The target is the HicB-like antitoxin of toxin-antitoxin system domain-containing protein from Secundilactobacillus.

Target sequence: MAQRLVYPAIFDPTVMINRVQITVPDVPGVKVMGTTNEQAAQKAAEAVGKELVKSNDELPVPSTPGELKTKPGQTVSFIVLDLDEYRK

Starting antibody Fv, with heavy (HC) and light (LC) chains each numbered sequentially: VH: EVQLVESGGGLVQPGGSLRLSCAASGYIFSFYFINWVRQAPGKGLEWVGDIFVSGGSANYNQNFKDRFTISRDKSKNTAYLQMNSLRAEDTAVYYCARGNDIAPGLNILGYWGQGTLVTVSS VL: DIQMTQSPSSLSASVGDRVTITCRASESIYGGYPSSYNWFQQKPGKAPKLLIYSASTLQSGVPSRFSGSGSGTDFTLTISSLQPEDFATYYCHQSSLNVAAFGQGTKVEIK

Backbone model:
């Protein structure tokens, strides 16, 4: 059974100096802020994992990167997680 | 500075076992994949498998799936490649590699160790 | 399984030449997961060095004479003006969440 999940995400360094905001369009409600891309990505993975384990619904299907709309200064990358890390 | 250092290579007889180590430093170990890639003398690169360090899930090239196991110890910042039932064709330099900073979730091999030589010979 | 086929296997070129290496993937999307298409340079006795990722994005510190292009299953690495330090073996690579594969390599030799 595949437990590794990936979702495209919008990385935005323009919201606040020396910070990176991440949103995950396929998992509504996930918006996090970090001091580096790595820290922000970790927080996003935790937020996605915690959100997705709340229900027995089918997991959101990841969008392709080209489907995400971005503004100048934003980039698209990916959030990876092992969903089982967030199950109790 | 990101550093990856492989160790544990050496001479082993066919049918033997060997465990390689990949010691990581200079970054947060759990955020990234670690990949194992090998290269036989005079040959090209061959992907062996990877591990997502945070959750510990591993994937393998189907050619090695039955004989090789990838694991890690997060407290030691170290990934491992356990190789069993070794054959002469497993003779190679074994590298570990980590994803780059820009797209960590795509497992792009931006950082490499120096490699460790495994020789399988009678 | 993904197979990556490079062409040519080797080539001879002079300093200043434009060099083009192509790579064909057997599949462009594996198992529904996104993929990255990457290029590596390797010199004898050294670990590979990432040049290009995501088909066309230049890795930090890589000279602008290197470029990548392609879509679908066909990808190209171009060196616009070959320099003495560019004589090496080049590998294409596909990575995704569940699988990775390298091409067989292209050795670029001095003419």
């Amino acid at each position: 059974m595949a437990q590794r999940l990936v979702y495209p995400a919008i990385f935005d360094p323009t919201v606040m100096i020396n910070r990176v905001q991440i949103t995950v369009p396929d998992v509504p409600g996930v918006k996090v802020m970090g001091t580096t891309n790595e820290q922000a990505a970790q927080k996003a993975a935790e937020a996605v994992g915690k959100e997705l384990v709340k229900s027995n619904d089918e997991l959101p299907v990841p969008s392709t990167p080209g489907e995400l709309k971005t503004k100048p200064g934003q980039t698209v990358s990916f959030i990876v997680l092992d969903l089982d890390e967030y199950r109790k | 500075e990101v550093q990856l250092v492989e160790s544990g290579g050496g001479l082993v007889q066919p049918g033997g076992s060997l465990r390689l180590s990949c010691a990581a430093s200079g970054y947060i170990f759990s955020f990234y994949f670690i990949n194992w890639v090998r290269q036989a003398p005079g040959k090209g690169l061959e992907w062996v498998g990877d591990i997502f360090v945070s959750g510990g899930s591993a994937n393998y090239n189907q050619n090695f799936k039955d004989r090789f196991t990838i694991s890690r110890d997060k407290s030691k910042n170290t990934a491992y490649l356990q190789m069993n039932s070794l054959r002469a064709e497993d003779t190679a330099v074994y590298y570990c590699a980590r994803g780059n900073d820009i797209a960590p979730g795509l497992n792009i091999l931006g950082y490499w160790g120096q490699g460790t030589l495994v020789t399988v010979s009678s | 399984d993904i197979q990556m086929t490079q062409s040519p296997s080797s080539l001879s070129a002079s300093v200043g030449d434009r060099v083009t290496i192509t790579c064909r993937a057997s599949e462009s999307i594996y198992g529904g997961y996104p993929s990255s298409y990457n290029w590596f340079q390797q010199k004898p006795g050294k670990a590979p060095k990432l040049l290009i990722y995501s088909a066309s994005t230049l890795q930090s510190g890589v000279p602008s004479r290197f470029s990548g292009s392609g879509s679908g299953t066909d990808f190209t690495l171009t060196i616009s003006s070959l320099q003495p330090e560019d004589f090496a073996t080049y590998y294409c690579h596909q990575s995704s969440l569940n699988v990775a594969a390298f091409g067989q390599g292209t050795k670029v030799e001095i003419k």

Every structure and binding outcome here is a computer prediction, not a measurement.

## HC Y32E + G55S

HC Tyr32 in CDR-H1 grazes the target's Glu38, and HC Gly55 in CDR-H2 grazes its Asp82 and Glu85. Is there any predicted benefit from Y32E + G55S? None; the pair is a liability. No reliable pose emerges, but a glutamate near Glu38 could be repelled, and the loop may need glycine's flexibility.

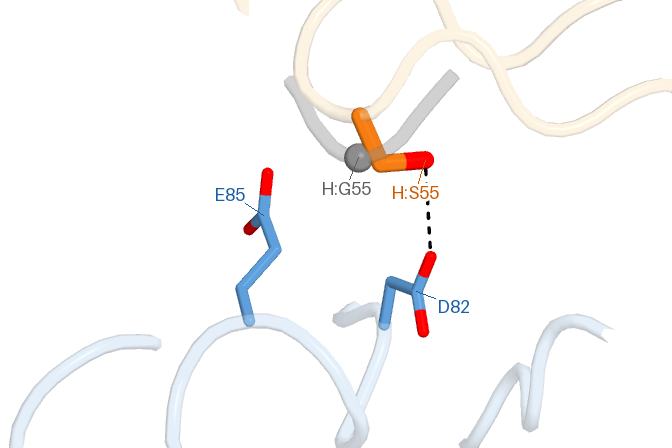
HC G55S beside target Asp82 and Glu85, with the old side chain gray, the new one orange and target residues blue. The close-ups each come from a single predicted structure, whose polar contacts are dashed; some don't hold up in repeat predictions, and the text doesn't count them.

## HC I51W + LC L97W

HC Ile51 in CDR-H2 brushes target Arg4. LC Leu97 in CDR-L3 rests against Arg4 and Val6, and its backbone hydrogen-bonds to Arg4. Do two tryptophans weaken or strengthen predicted binding? They weaken it. The model cannot place this variant with confidence; either ring may be too bulky.

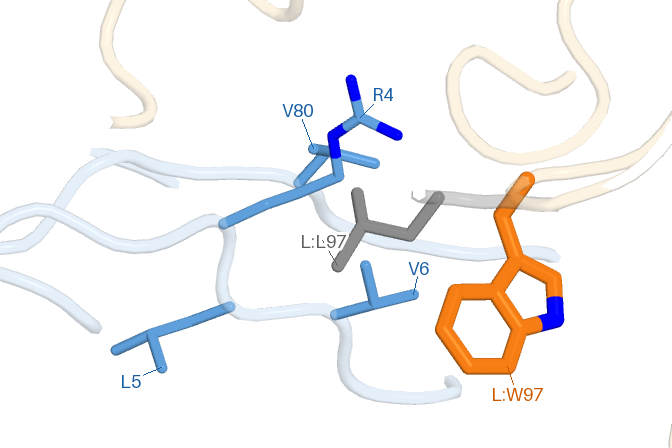
LC L97W with target Arg4, Leu5, Val6 and Val80.

## HC F31V + LC V99S

HC Phe31 in CDR-H1 lies against the target's helical Glu38 and Gln42, while LC Val99 in CDR-L3 makes no lasting contact. What do these mutations do to predicted binding? It becomes much stronger, and this variant is now the current lead.

Val31 keeps both partners, and Ser99 stays off the target. HC Ile28 now meets Glu38 and Gln39, with a backbone hydrogen bond to Glu38. The smaller valine may let the loop settle against the helix, though neither mutation is tested alone.

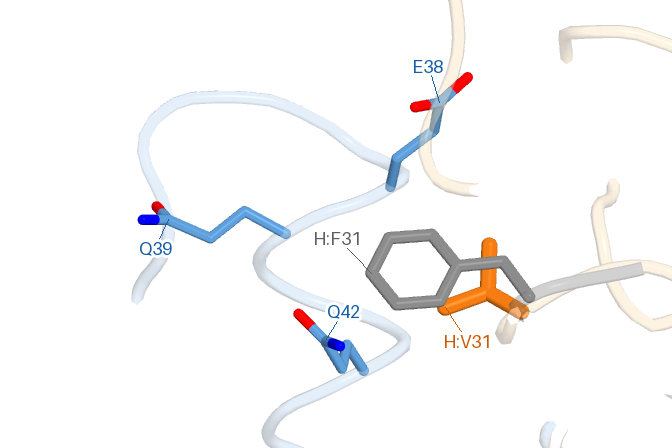
HC F31V with target Glu38, Gln39 and Gln42.

## HC S54I + G105D

HC Ser54 in CDR-H2 hydrogen-bonds to target Glu85, and HC Gly105 in CDR-H3 skims target Phe78 and Val80. If we introduce S54I + G105D, does predicted binding go down? Yes, sharply. There is no dependable pose, but isoleucine lacks serine's hydroxyl, and aspartate may fit poorly beside a hydrophobic patch.

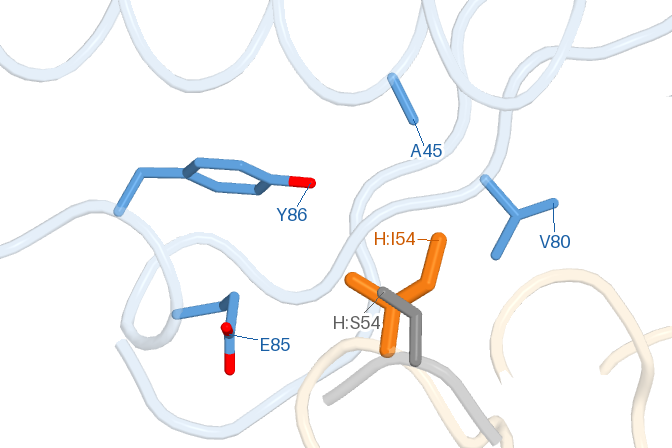
HC S54I with target Ala45, Val80, Glu85 and Tyr86.

## HC I51E + LC P34F

HC Ile51 is at the edge of target Arg4, and LC Pro34 in CDR-L1 sits against target Phe78. Does binding stand to benefit from I51E + P34F? No, the predicted cost is large. Without a trustworthy pose, we can only suspect that these residues help shape their loops.

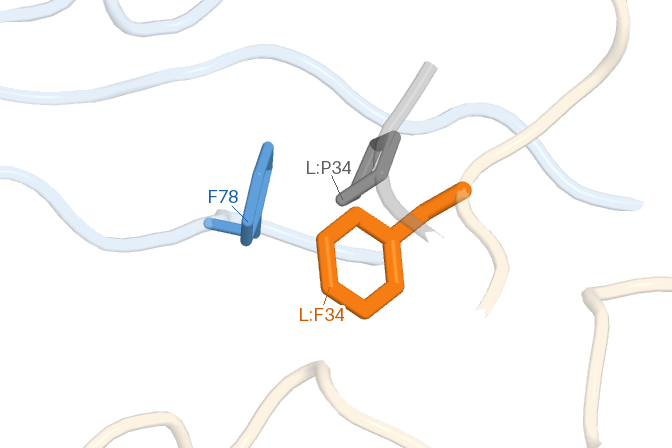
LC P34F beside target Phe78.

## HC S30A + LC G32I

HC Ser30 in CDR-H1 hydrogen-bonds to target Gln42, while LC Gly32 in CDR-L1 has no regular partner. Does this pair weaken or strengthen modelled binding? Neither; it is about steady, and the current lead stays. Ala30 only grazes Gln42 and Ile32 finds no partner, so the hydrogen bond appears dispensable.

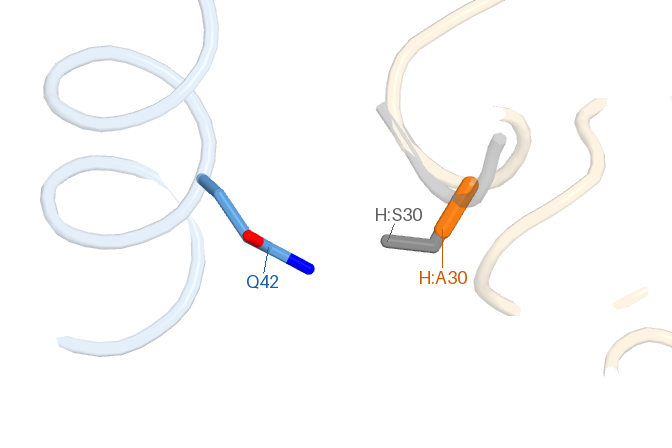
HC S30A beside target Gln42.

## LC P34D + L97Y

LC Pro34 leans on target Phe78, and LC Leu97 on Arg4, Val6 and Val80. What follows from P34D + L97Y? Predicted binding becomes weaker.

Asp34 still meets Phe78, but a charge probably suits that ring less well. Tyr97 keeps Val6 and the backbone bond to Arg4, yet no longer nestles against Arg4 or Val80, suggesting that leucine fits better.

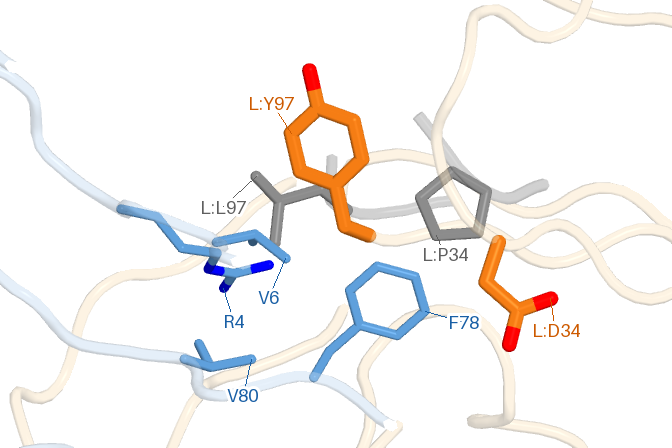
LC L97Y and P34D with target Arg4, Val6, Phe78 and Val80.

## HC A58T + A103N

HC Ala58 in CDR-H2 just reaches target Arg4, and HC Ala103 in CDR-H3 just reaches target Ser77. With A58T + A103N, does computed binding go down? No, it goes up, and both mutations join the current lead.

Thr58 remains peripheral, while Asn103 hydrogen-bonds to Ser77. Pairing an amide with that polar strand residue is a plausible gain, although threonine may contribute too.

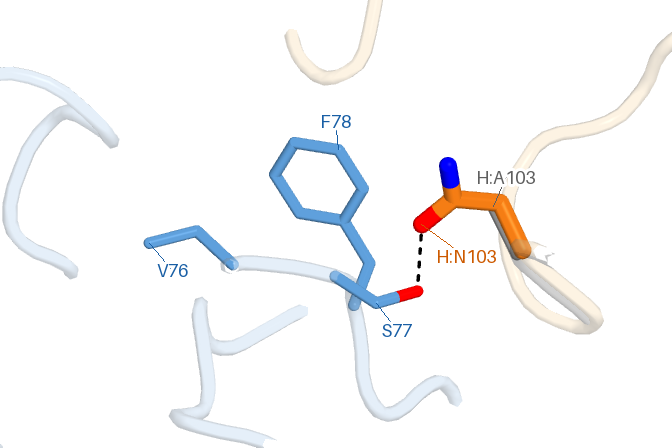
HC A103N with target Val76, Ser77 and Phe78.

## HC Y27W + F52M

HC Tyr27 in CDR-H1 brushes target Glu38, and HC Phe52 in CDR-H2 covers target Val80 and Leu81. Is any benefit expected from Y27W + F52M? None; predicted binding suffers.

Trp27 stays marginal. Met52 adds contacts with Arg4 and Asp82, but HC Gly56 and Ser57 lose their hydrogen bonds to Asp82. The phenyl ring may help hold this loop in register.

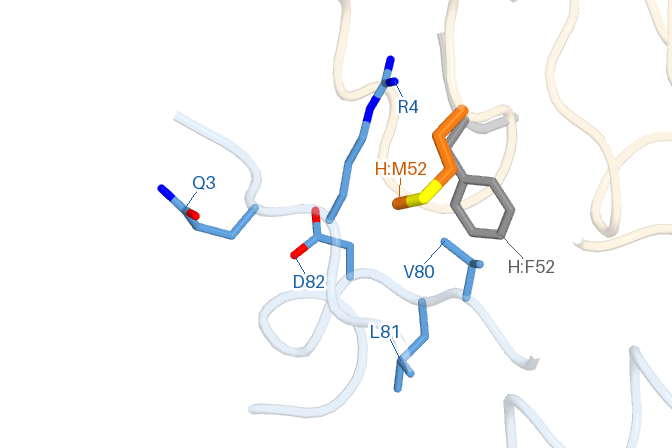
HC F52M with target Gln3, Arg4, Val80, Leu81 and Asp82.

## HC I28L + N100F

HC Ile28 in CDR-H1 contacts target Glu38 and Gln39, while HC Asn100 in CDR-H3 has no stable partner. Does I28L + N100F weaken or strengthen predicted binding? It strengthens it, giving a new current lead.

Leu28 keeps the backbone bond to Glu38 and trades Gln39 for Gln42. Phe100 meets target Phe78 as HC Leu106 leaves it. HC Ile102 gains target Phe11, Asn37 and Glu38, and HC Asp101 no longer sits near the like-charged Glu38. Aromatic packing and reduced repulsion may together outweigh the loss of Asn103's bond to Ser77.

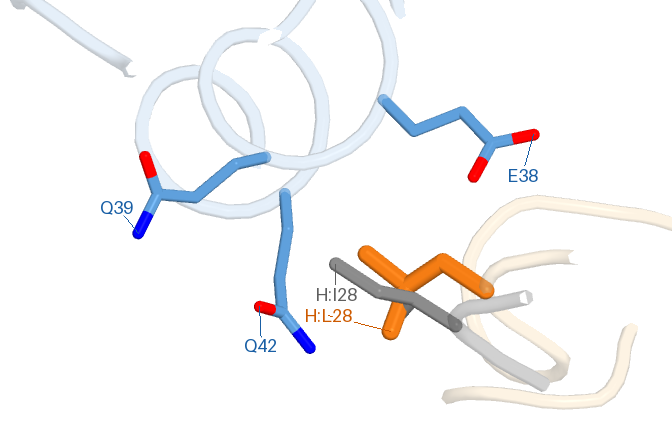
HC I28L with target Glu38, Gln39 and Gln42.

## HC F52Y + LC Y33N

HC Phe52 lies over target Val80 and Leu81, and LC Tyr33 in CDR-L1 over target Val6. What consequence do these mutations have for predicted binding? It becomes far weaker.

Tyr52 keeps its partners and adds a hydrogen bond to Val80's backbone. However, Asn33 leaves Val6, and HC Phe100 leaves Phe78. Lost hydrophobic contact probably outweighs the new bond.

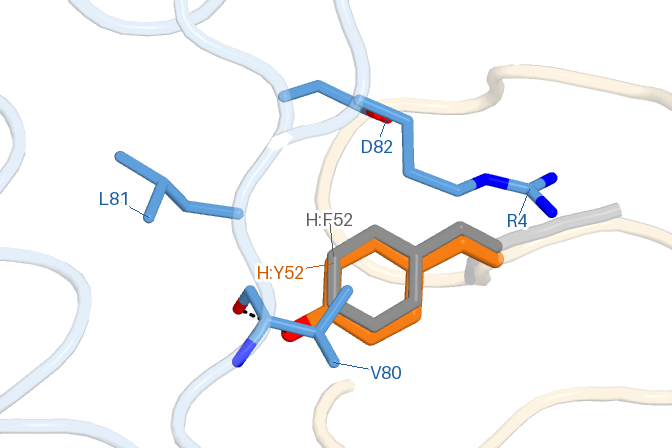
HC F52Y with target Arg4, Val80, Leu81 and Asp82.

## HC F52Y + LC P34G

In the current lead, HC Phe52 contacts target Val80 and Leu81, while LC Pro34 contacts Val6 and Phe78. If we introduce F52Y + P34G, does modelled binding go down? Yes, steeply.

Tyr52 again bonds to Val80's backbone, but Gly34 hardly reaches Phe78, and LC Leu97 loses its packing against Arg4. Glycine may loosen CDR-L1, although tyrosine, present in both of these variants, could itself be harmful.

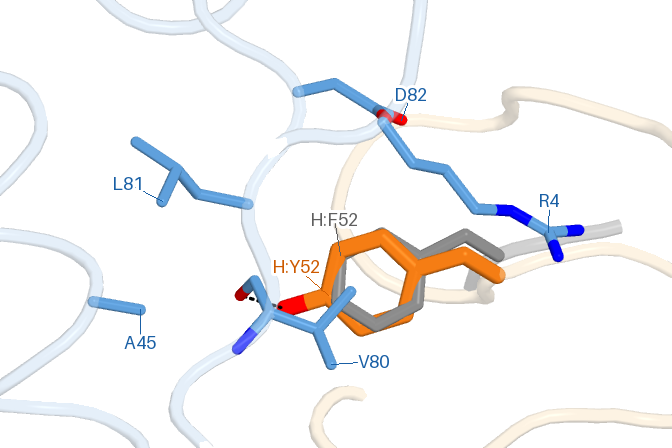
HC F52Y with target Arg4, Ala45, Val80, Leu81 and Asp82.

## HC I51Y + LC P34F

HC Ile51 skims target Arg4, and LC Pro34 spans Val6 and Phe78. Any predicted benefit from aromatic rings at both positions? None; they are a major liability.

Both new residues keep the old partners, and contacts appear elsewhere, including LC Tyr33 with target Thr64. Yet target Glu85 loses its hydrogen bond to HC Gly55's backbone and its salt bridge to framework HC Lys74. The rings may shift the antibody out of position.

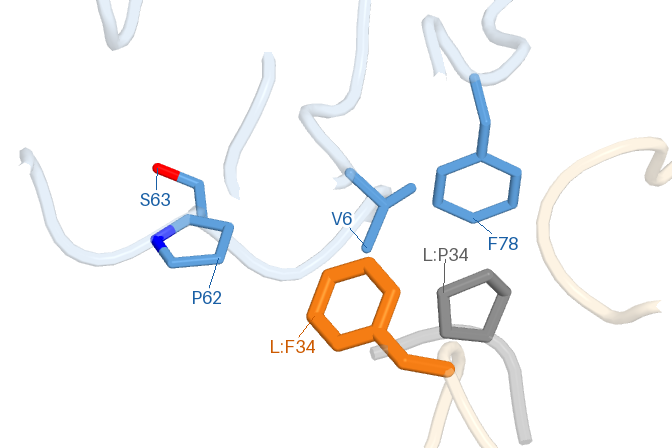
LC P34F with target Val6, Pro62, Ser63 and Phe78, the old binder laid onto the new pose.

## HC Y27I + LC Y33D

HC Tyr27 lightly touches target Glu38, and LC Tyr33 rests on target Val6. Does Y27I + Y33D weaken or strengthen computed binding? It weakens it greatly.

Neither replacement holds a contact. HC Leu28 lets go of Glu38 and Gln42, and HC Phe29 moves onto that helix instead. A rearranged CDR-H1 and an uncovered Val6 could both contribute.

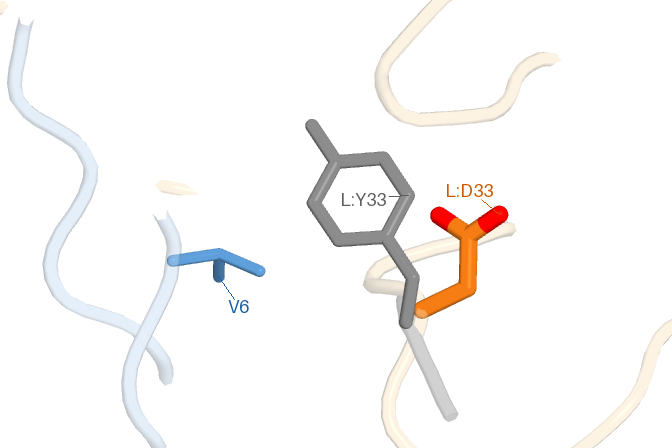
LC Y33D beside target Val6.

## HC N59K + LC Y33N

HC Asn59 in CDR-H2 contacts target Met1, while LC Tyr33 covers Val6. What do these mutations mean for predicted binding? It becomes weaker.

Lys59 lies against the like-charged Arg4, and Asn33 scarcely reaches Val6. HC Asn103 gains a hydrogen bond to target Asn37, and LC Leu97 picks up Val6, but these apparently cannot make up for the missing ring or possible repulsion.

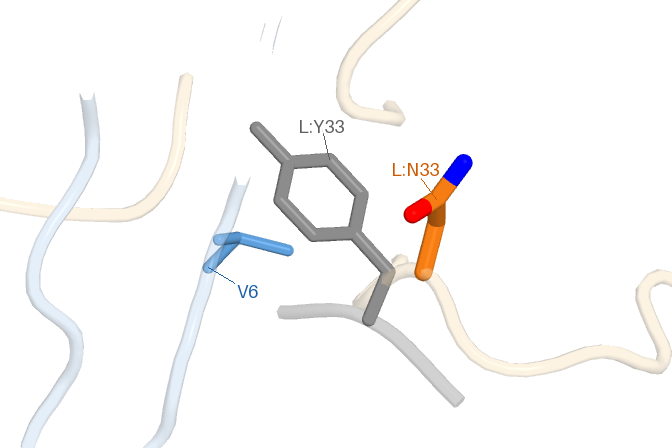
LC Y33N beside target Val6.

## HC S54I + G105Q

HC Ser54 hydrogen-bonds to target Glu85, and HC Gly105 grazes Ser77 and Phe78. With S54I + G105Q, does predicted binding go down? Yes, by a lot.

Ile54 only brushes Gln42, Glu85 and Tyr86, and HC Gly55 loses its bond to Glu85 as well. Gln105 meets Phe78, while HC Phe100 leaves it and HC Ile102 loses its backbone bond to Ser77. Both positions probably prefer small residues, though their effects cannot be separated.

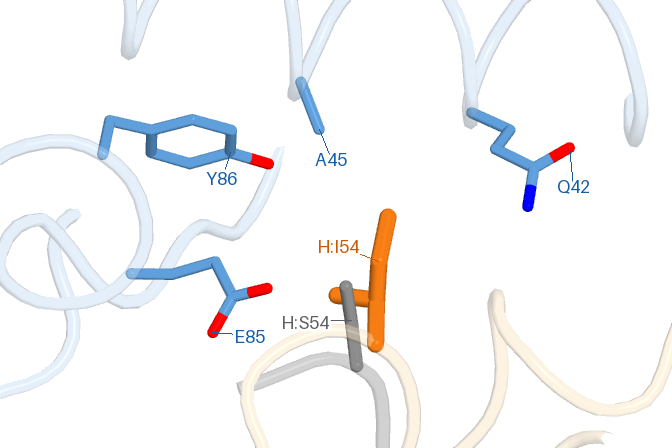
HC S54I with target Gln42, Ala45, Glu85 and Tyr86.

## What the predictions favor

The best design carries HC I28L + F31V + A58T + N100F + A103N and LC V99S. It is predicted to bind far better than the start, with a confidently modelled interface.

Final sequence: VH: EVQLVESGGGLVQPGGSLRLSCAASGYLFSVYFINWVRQAPGKGLEWVGDIFVSGGSTNYNQNFKDRFTISRDKSKNTAYLQMNSLRAEDTAVYYCARGFDINPGLNILGYWGQGTLVTVSS VL: DIQMTQSPSSLSASVGDRVTITCRASESIYGGYPSSYNWFQQKPGKAPKLLIYSASTLQSGVPSRFSGSGSGTDFTLTISSLQPEDFATYYCHQSSLNSAAFGQGTKVEIK

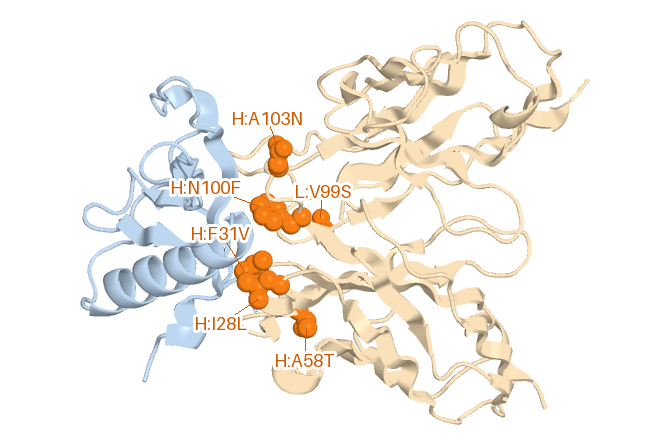
The final complex, with the target pale blue, the binder pale orange and side chains that differ from the start as orange spheres.

The predictions favor hydrophobic cover over the target's strands: HC Phe33 and Phe52 on Val80, HC Phe100 on Phe78, LC Tyr33 on Val6, and LC Pro34 across Val6 and Phe78. At the target's Glu38 and Gln42, they favor aliphatic HC Leu28 and Val31, with HC Ile102 reaching Glu38 and Phe11.

The target's charges take polar partners. Arg4 forms a salt bridge with HC Asp50 and hydrogen-bonds to HC Ser57 and the backbone of LC Leu97. Asp82 and Glu85 bond to the serines and glycines of HC 54–57, and HC Lys74 pairs with Glu85.

The predictions argue against bulk at HC 51, 54 and 105 or LC 97, replacing HC Phe52 or LC Pro34, small polar residues at LC 33, and like charges near Arg4 or Glu38. Because every variant pairs two mutations, these preferences remain inferences.